# Varying a nanobody against a DUF433 domain-containing protein

The target is a DUF433 domain-containing protein from a Verrucomicrobiota bacterium, possibly a single domain of it. Its site is mostly helical, with nonpolar and aromatic side chains alongside acidic and basic ones.

Target sequence: MQVVEPITHIRRDERGVAWIDDSNTKVIEVAMDHVAYGWNAQEIHAAHPHLSLGAIHAALSYYHDHKVQLDEQMERQLENYRKLRAEAPGQLKRESLEKRLGAK

Starting nanobody (VHH): EVQLQESGGGLVQAGGSLRLSCAASGSKPRPLDMGWYRQAPGKQREVVAVISVLGTTKYVDSVKGRFTISRDNAKNTVYLQMNSLKPEDTAVYYCNVFWFNGEEFEEWGKGTLVTVSS

Folding the sequences together gives this model.
Amino acid sequence: MQVVEPITHIRRDERGVAWIDDSNTKVIEVAMDHVAYGWNAQEIHAAHPHLSLGAIHAALSYYHDHKVQLDEQMERQLENYRKLRAEAPGQLKRESLEKRLGAK
Amino acid sequence: EVQLQESGGGLVQAGGSLRLSCAASGSKPRPLDMGWYRQAPGKQREVVAVISVLGTTKYVDSVKGRFTISRDNAKNTVYLQMNSLKPEDTAVYYCNVFWFNGEEFEEWGKGTLVTVSS
């Protein structure tokens, strides 16, 4: 008899948002690091030292298994970002954009 | 530092084609967005086409079906294939890139002139 070992670390809230462990980090944040910057798990870990490598690999596995849905969510965030850039071309900074988009 | 190097502009007759390219060089990771904007004399700069790091494209209505944006993430290069060119496409075309990397960055190219004669 084979025992199926479940992948841990990923929890979904009432709205269906995927979170990593009890951290304040969503799967989509790790997925964006991977897609946008080409970072591997160790590079992501350097940017998120509060997450274990196991948690990061679980998040990447979840992303690839739910790629269509998560890519659509990322594109919606990028579109909001483009609208803010169009209002103030060449002047936006990360912290200003995060504040305007309501990040956190 | 990021440097943008545009090429491919020039003079072409109506109905012709040009291919613009723009390479983003430096130590930065992949841009989240790459795009082409244009500015005709006496007009405001307008978006022509944008392509995300995920490959999703958007175009201004006046170029749909005639222009194709693409990117090569390994080279951090964006391209604009411009077909069926019209005199109203005459403008300086600017490459634009955007990313996060500890600091927010948006960079513009110096521009490349496209002139479409009738």

Residues are numbered sequentially along each chain, without an antibody numbering scheme. All structures and binding outcomes here are computed, not measured. Each variant makes one mutation in the template, the best nanobody so far, and is compared with it.

## K58R

K58R, in CDR2, ranks worse than the starting template. Lys58 forms a salt bridge with the target's Glu79. Arginine keeps the charge, but the variant has no reliable pose, so it is unclear why its broader tip fares worse.

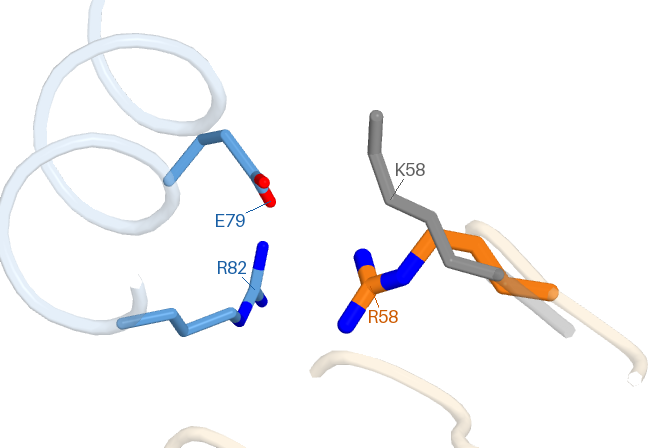
K58R near the target's Glu79 and Arg82, with the old side chain gray, the new one orange and target residues blue. Only one of the repeated predictions is pictured each time, with dashes for its possible hydrogen bonds; a bond that most other predictions lack is treated as absent in the text.

## L54R

L54R, also in CDR2, is a predicted loss. Leu54 lies against Val35, Asp71, Met74 and Glu75 of the target. The variant cannot be placed with confidence; despite the nearby acids, a charge may suit this partly nonpolar patch poorly.

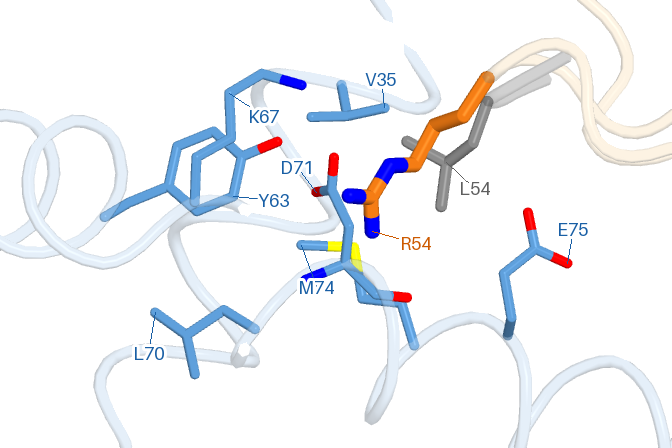
L54R laid onto the earlier pose, with target residues including Val35, Asp71, Met74 and Glu75.

## P29L

P29L scores below the template. Pro29, in CDR1, rests on the target's Tyr37, whereas the leucine variant has no dependable pose. Proline restricts the backbone and may help hold this loop in shape.

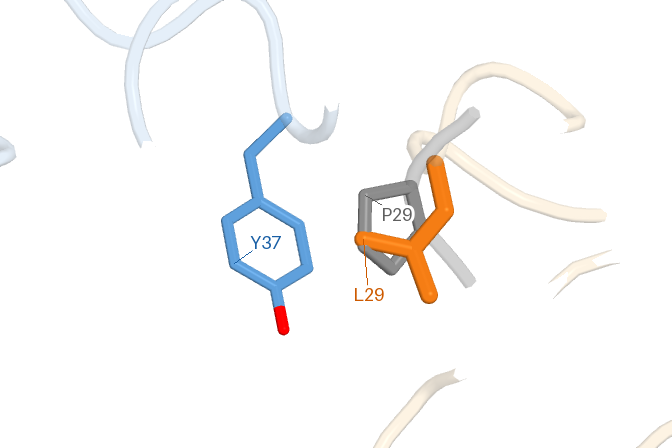
P29L beside the target's Tyr37.

## D33V

D33V, further along CDR1, ranks worse. Asp33 makes salt bridges with the target's Arg82 and Arg85. Valine cannot pair with either, a likely reason for the loss, though its placement is uncertain.

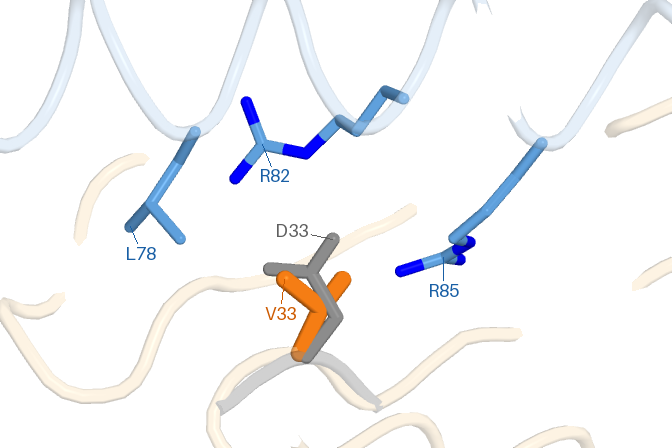
D33V laid onto the earlier pose, with the target's Leu78, Arg82 and Arg85.

## F98W

F98W, in CDR3, brings a predicted gain and becomes the template. Phe98 touches the target's Tyr81, Arg85 and Leu97, while tryptophan exchanges Leu97 for Arg82. Its larger ring plausibly suits a surface of tyrosine and arginines, whose flat groups pack well against aromatics.

The pose also moves. The binder's Glu104 gains packing and a salt bridge with Arg85, and its Pro29 reaches the target's Ala36, while its Asn96 loses a hydrogen bond to Arg85. The benefit may come partly from this rearrangement.

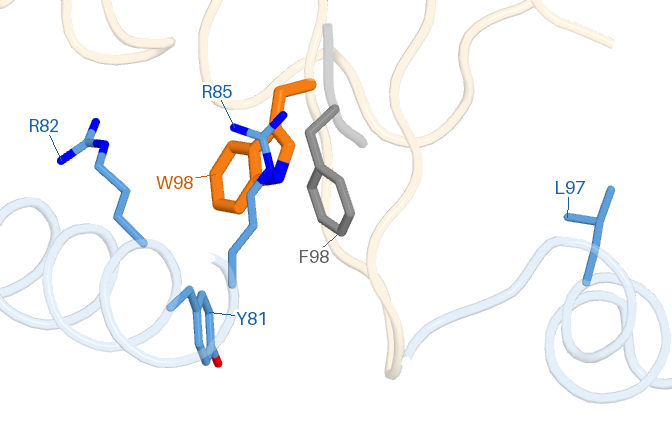
F98W among the target's Tyr81, Arg82, Arg85 and Leu97.

## K28M

K28M scores below the new template. Lys28, in CDR1, only grazes the target's Tyr37, and the methionine variant has no convincing pose. So little contact does not explain the loss.

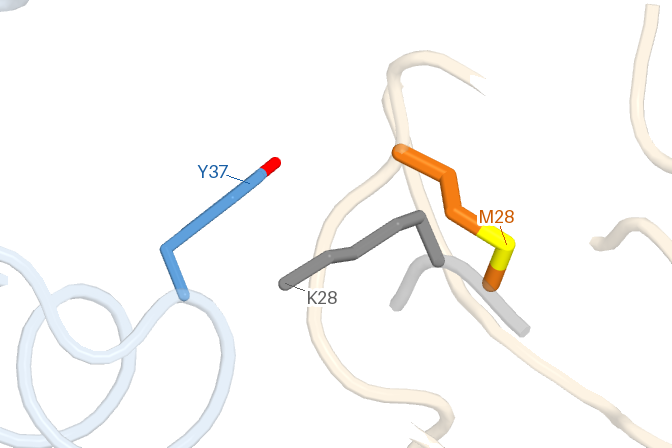
K28M near the target's Tyr37.

## E106W

E106W is a predicted loss. Glu106, in CDR3, forms a salt bridge with the target's Arg85. The variant's placement is unreliable, but a bulky neutral ring probably cannot replace that charge pairing.

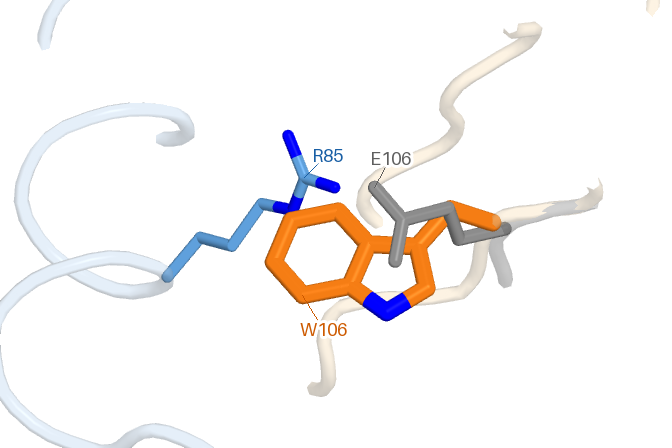
E106W laid onto the earlier pose, beside the target's Arg85.

## V53I

V53I ranks better and is carried forward. Val53, in CDR2, contacts the target's Val35, and isoleucine extends to Ala36 as well. The extra carbon seems to fit this nonpolar patch, although the pose shifts and the binder's Leu54 loses touch with Val35.

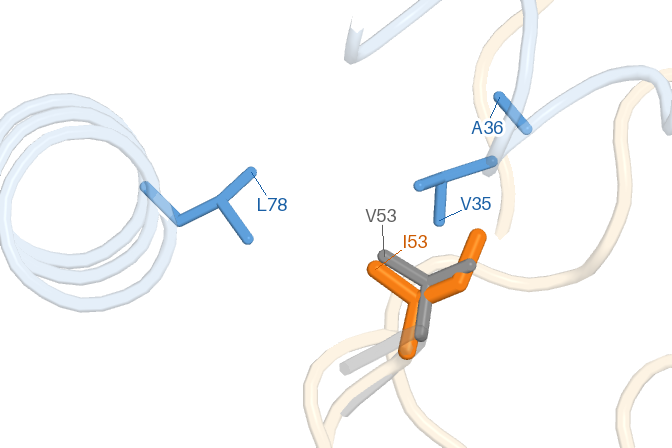
V53I with the target's Val35, Ala36 and Leu78.

## N101S

N101S, in CDR3, ranks worse. Asparagine and serine both just brush the target's Tyr37, so the contacts offer no explanation.

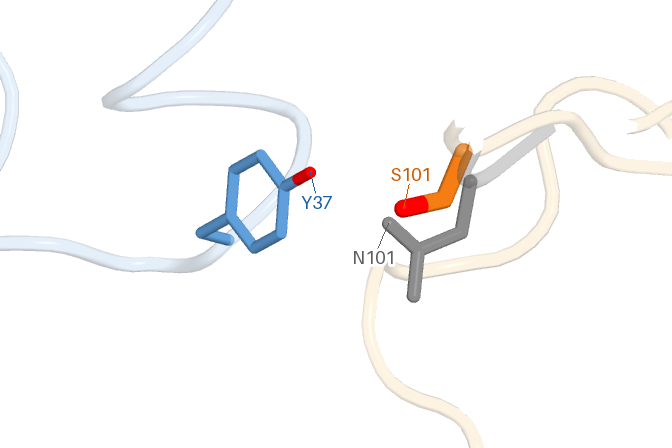
N101S near the target's Tyr37, with the old binder laid onto the new pose.

## P29A

P29A scores below the template. Pro29 now touches the target's Ala36 and Tyr37, but alanine keeps only Tyr37. In the altered pose, the binder's Asp33 gains a salt bridge with the target's Arg85, while Glu104 loses its bridge and packing there and Trp98 leaves the target's Arg82. With both larger and smaller replacements ranking worse, proline's ring itself appears useful.

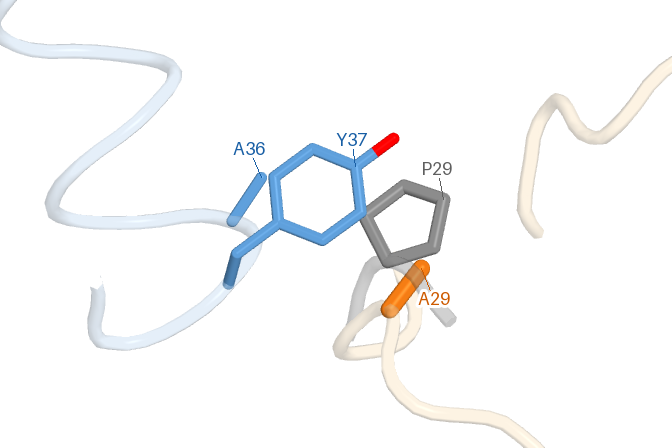
P29A by the target's Ala36 and Tyr37, with the old binder laid onto the new pose.

## R30F

R30F produces a large predicted loss. Arg30, in CDR1, hydrogen-bonds to the backbone of the target's Val35, packs against Ala36 and shares a backbone-to-backbone hydrogen bond with it. No trustworthy pose emerges for phenylalanine, whose ring could not supply the side-chain bond to Val35.

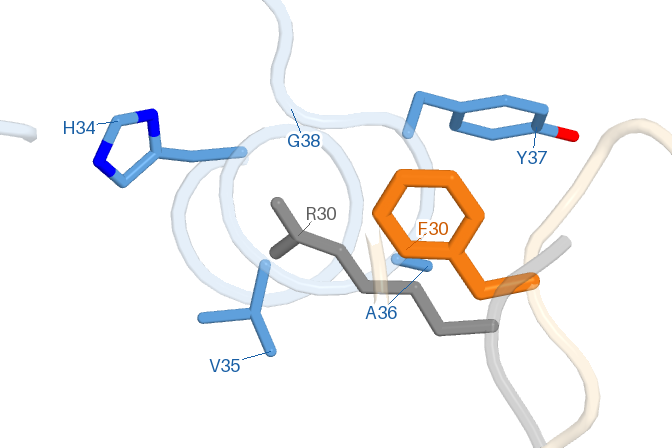
R30F along the target's His34 to Gly38.

## L54F

L54F scores above the template and replaces it. Phenylalanine keeps leucine's contacts with the target's Asp71, Met74 and Glu75, regains Val35 and adds Met32. A broad nonpolar ring seems to cover this patch more fully. Elsewhere, the binder's Trp98 gains contact with the target's Leu78, and its Glu104 hydrogen-bonds to Tyr81.

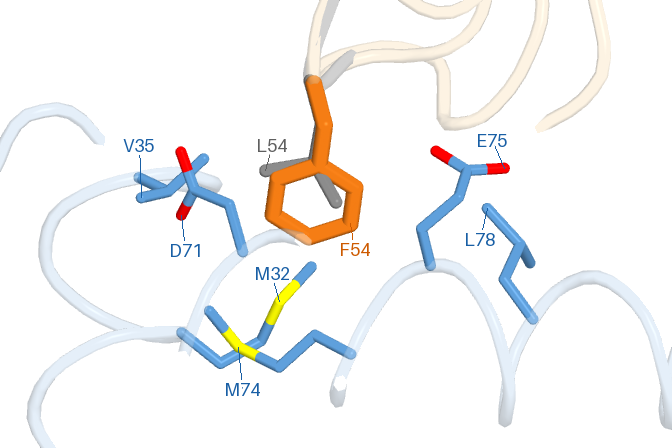
L54F with the target's Met32, Val35, Asp71, Met74, Glu75 and Leu78.

## D33L

D33L ranks far worse. Asp33's salt bridge with the target's Arg82 gives way to leucine packing against Leu78 and Arg82. The pose changes, and the binder's Asn101 gains a hydrogen bond to the target's Tyr37. Together with D33V, this suggests that nonpolar contact cannot make up for the negative charge.

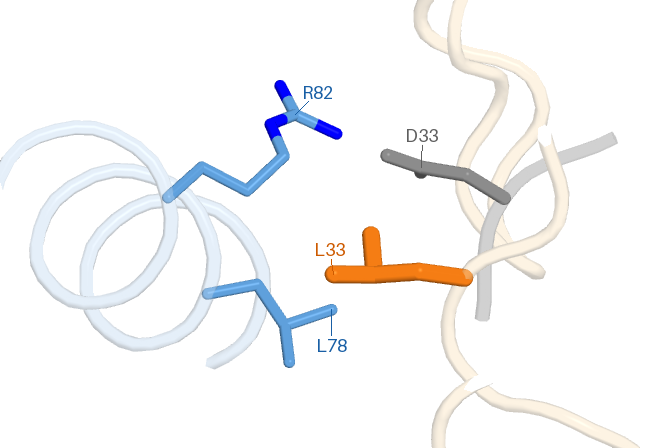
D33L beside the target's Leu78 and Arg82.

## R30K

R30K is a predicted loss. Lysine keeps the charge, the packing on the target's Ala36 and the backbone bond to it, and the binder's Phe54 gains contact with the target's Leu78. However, the hydrogen bond to the target's Val35 disappears. Since phenylalanine cannot make it either, arginine's long, hydrogen-donating side chain is probably what this position needs.

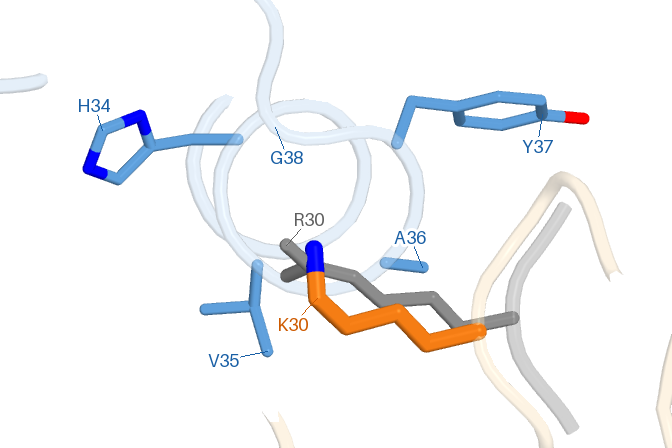
R30K along the target's His34 to Gly38.

## I53S

I53S scores far below the template. Ile53 sits against the target's Val35, while the serine variant has no well-defined pose. A small polar side chain likely gives up the nonpolar packing that valine and isoleucine provide.

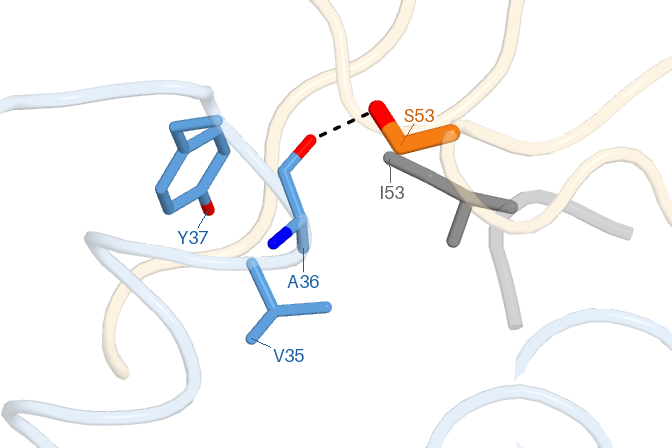
I53S near the target's Val35, Ala36 and Tyr37.

## F54T

F54T leads to a large predicted loss. Threonine still touches the target's Asp71 and Met74 and hydrogen-bonds to Glu75, but loses Met32 and Val35. As the pose shifts, the binder's Lys58 loses its salt bridge with Glu79, and its Glu104 loses the bond to Tyr81. Across leucine, arginine, phenylalanine and threonine, nonpolar bulk appears to count for more here than polar pairing.

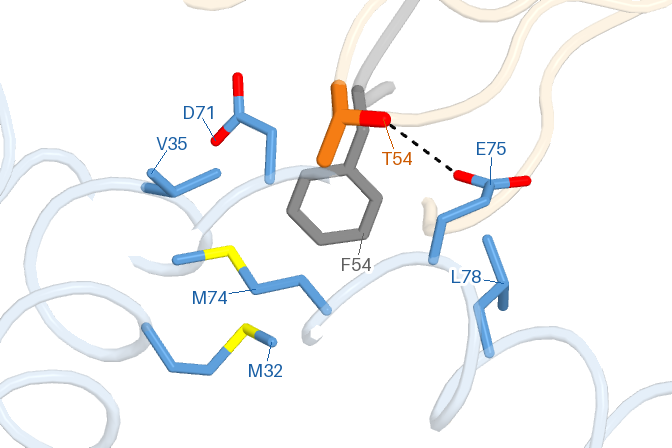
F54T with the target's Met32, Val35, Asp71, Met74, Glu75 and Leu78.

## S52A

S52A ranks far worse. Ser52, in CDR2, hydrogen-bonds to the target's Glu75. Alanine lacks only the hydroxyl, which points to that bond as important, although the variant cannot be confidently positioned.

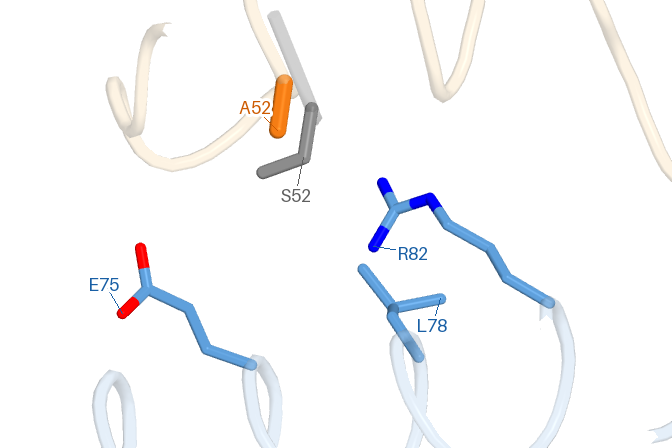
S52A near the target's Glu75, Leu78 and Arg82.

## T56V

T56V yields a predicted gain and becomes the template. Thr56, in CDR2, both packs against and hydrogen-bonds to the target's Glu75. Valine, similar in shape, keeps only the packing. The contacts alone do not explain the gain, but with the binder's Ser52 still bonded to Glu75, this hydroxyl may be dispensable.

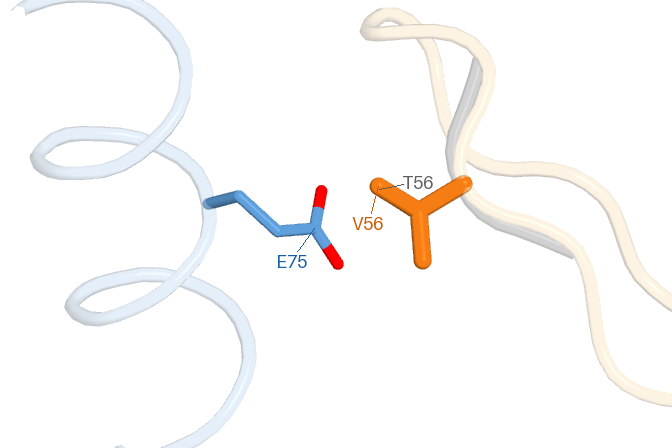
T56V beside the target's Glu75.

## The resulting nanobody

The best design carries V53I/L54F/T56V/F98W and ranks far better than the start. Its interface is predicted with moderate confidence.

Final sequence: EVQLQESGGGLVQAGGSLRLSCAASGSKPRPLDMGWYRQAPGKQREVVAVISIFGVTKYVDSVKGRFTISRDNAKNTVYLQMNSLKPEDTAVYYCNVWWFNGEEFEEWGKGTLVTVSS

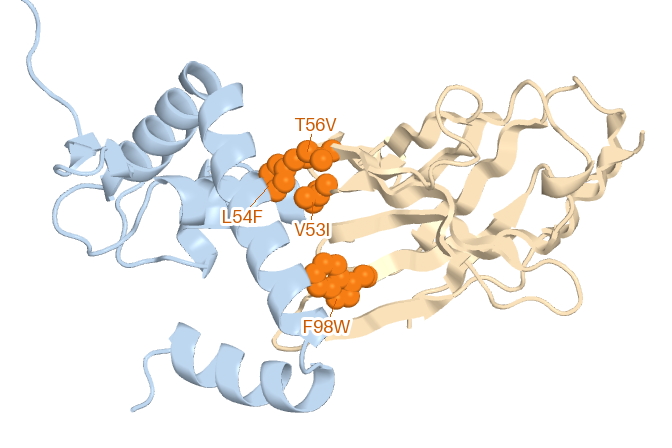
The final complex, with the target pale blue, the binder pale orange and side chains that differ from the start as orange spheres.

## What this target wants from a binder

The predictions favor larger nonpolar side chains at three binder positions. Isoleucine at 53 covers the target's Val35 and Ala36, phenylalanine at 54 spans the patch from Met32 and Val35 to Met74, and tryptophan at 98 lies against Leu78, Tyr81, Arg82 and Arg85. Valine is preferred to threonine at 56, and proline to leucine or alanine at 29.

They also favor keeping specific polar partners: the binder's Arg30 for the target's Val35 backbone, Ser52 for Glu75, Asp33 for Arg82 and Lys58 for Glu79. The binder's Glu104 pairs with Arg85, though it was never mutated.

The changes to avoid, by these predictions, are small polar residues at 53 or 54, arginine at 54, loss of the hydroxyl at 52, and nonpolar replacements for the acids at 33 and 106. Even swaps that keep the charge at 30 and 58 rank worse, as do the mutations tried at the lightly contacting positions 28 and 101.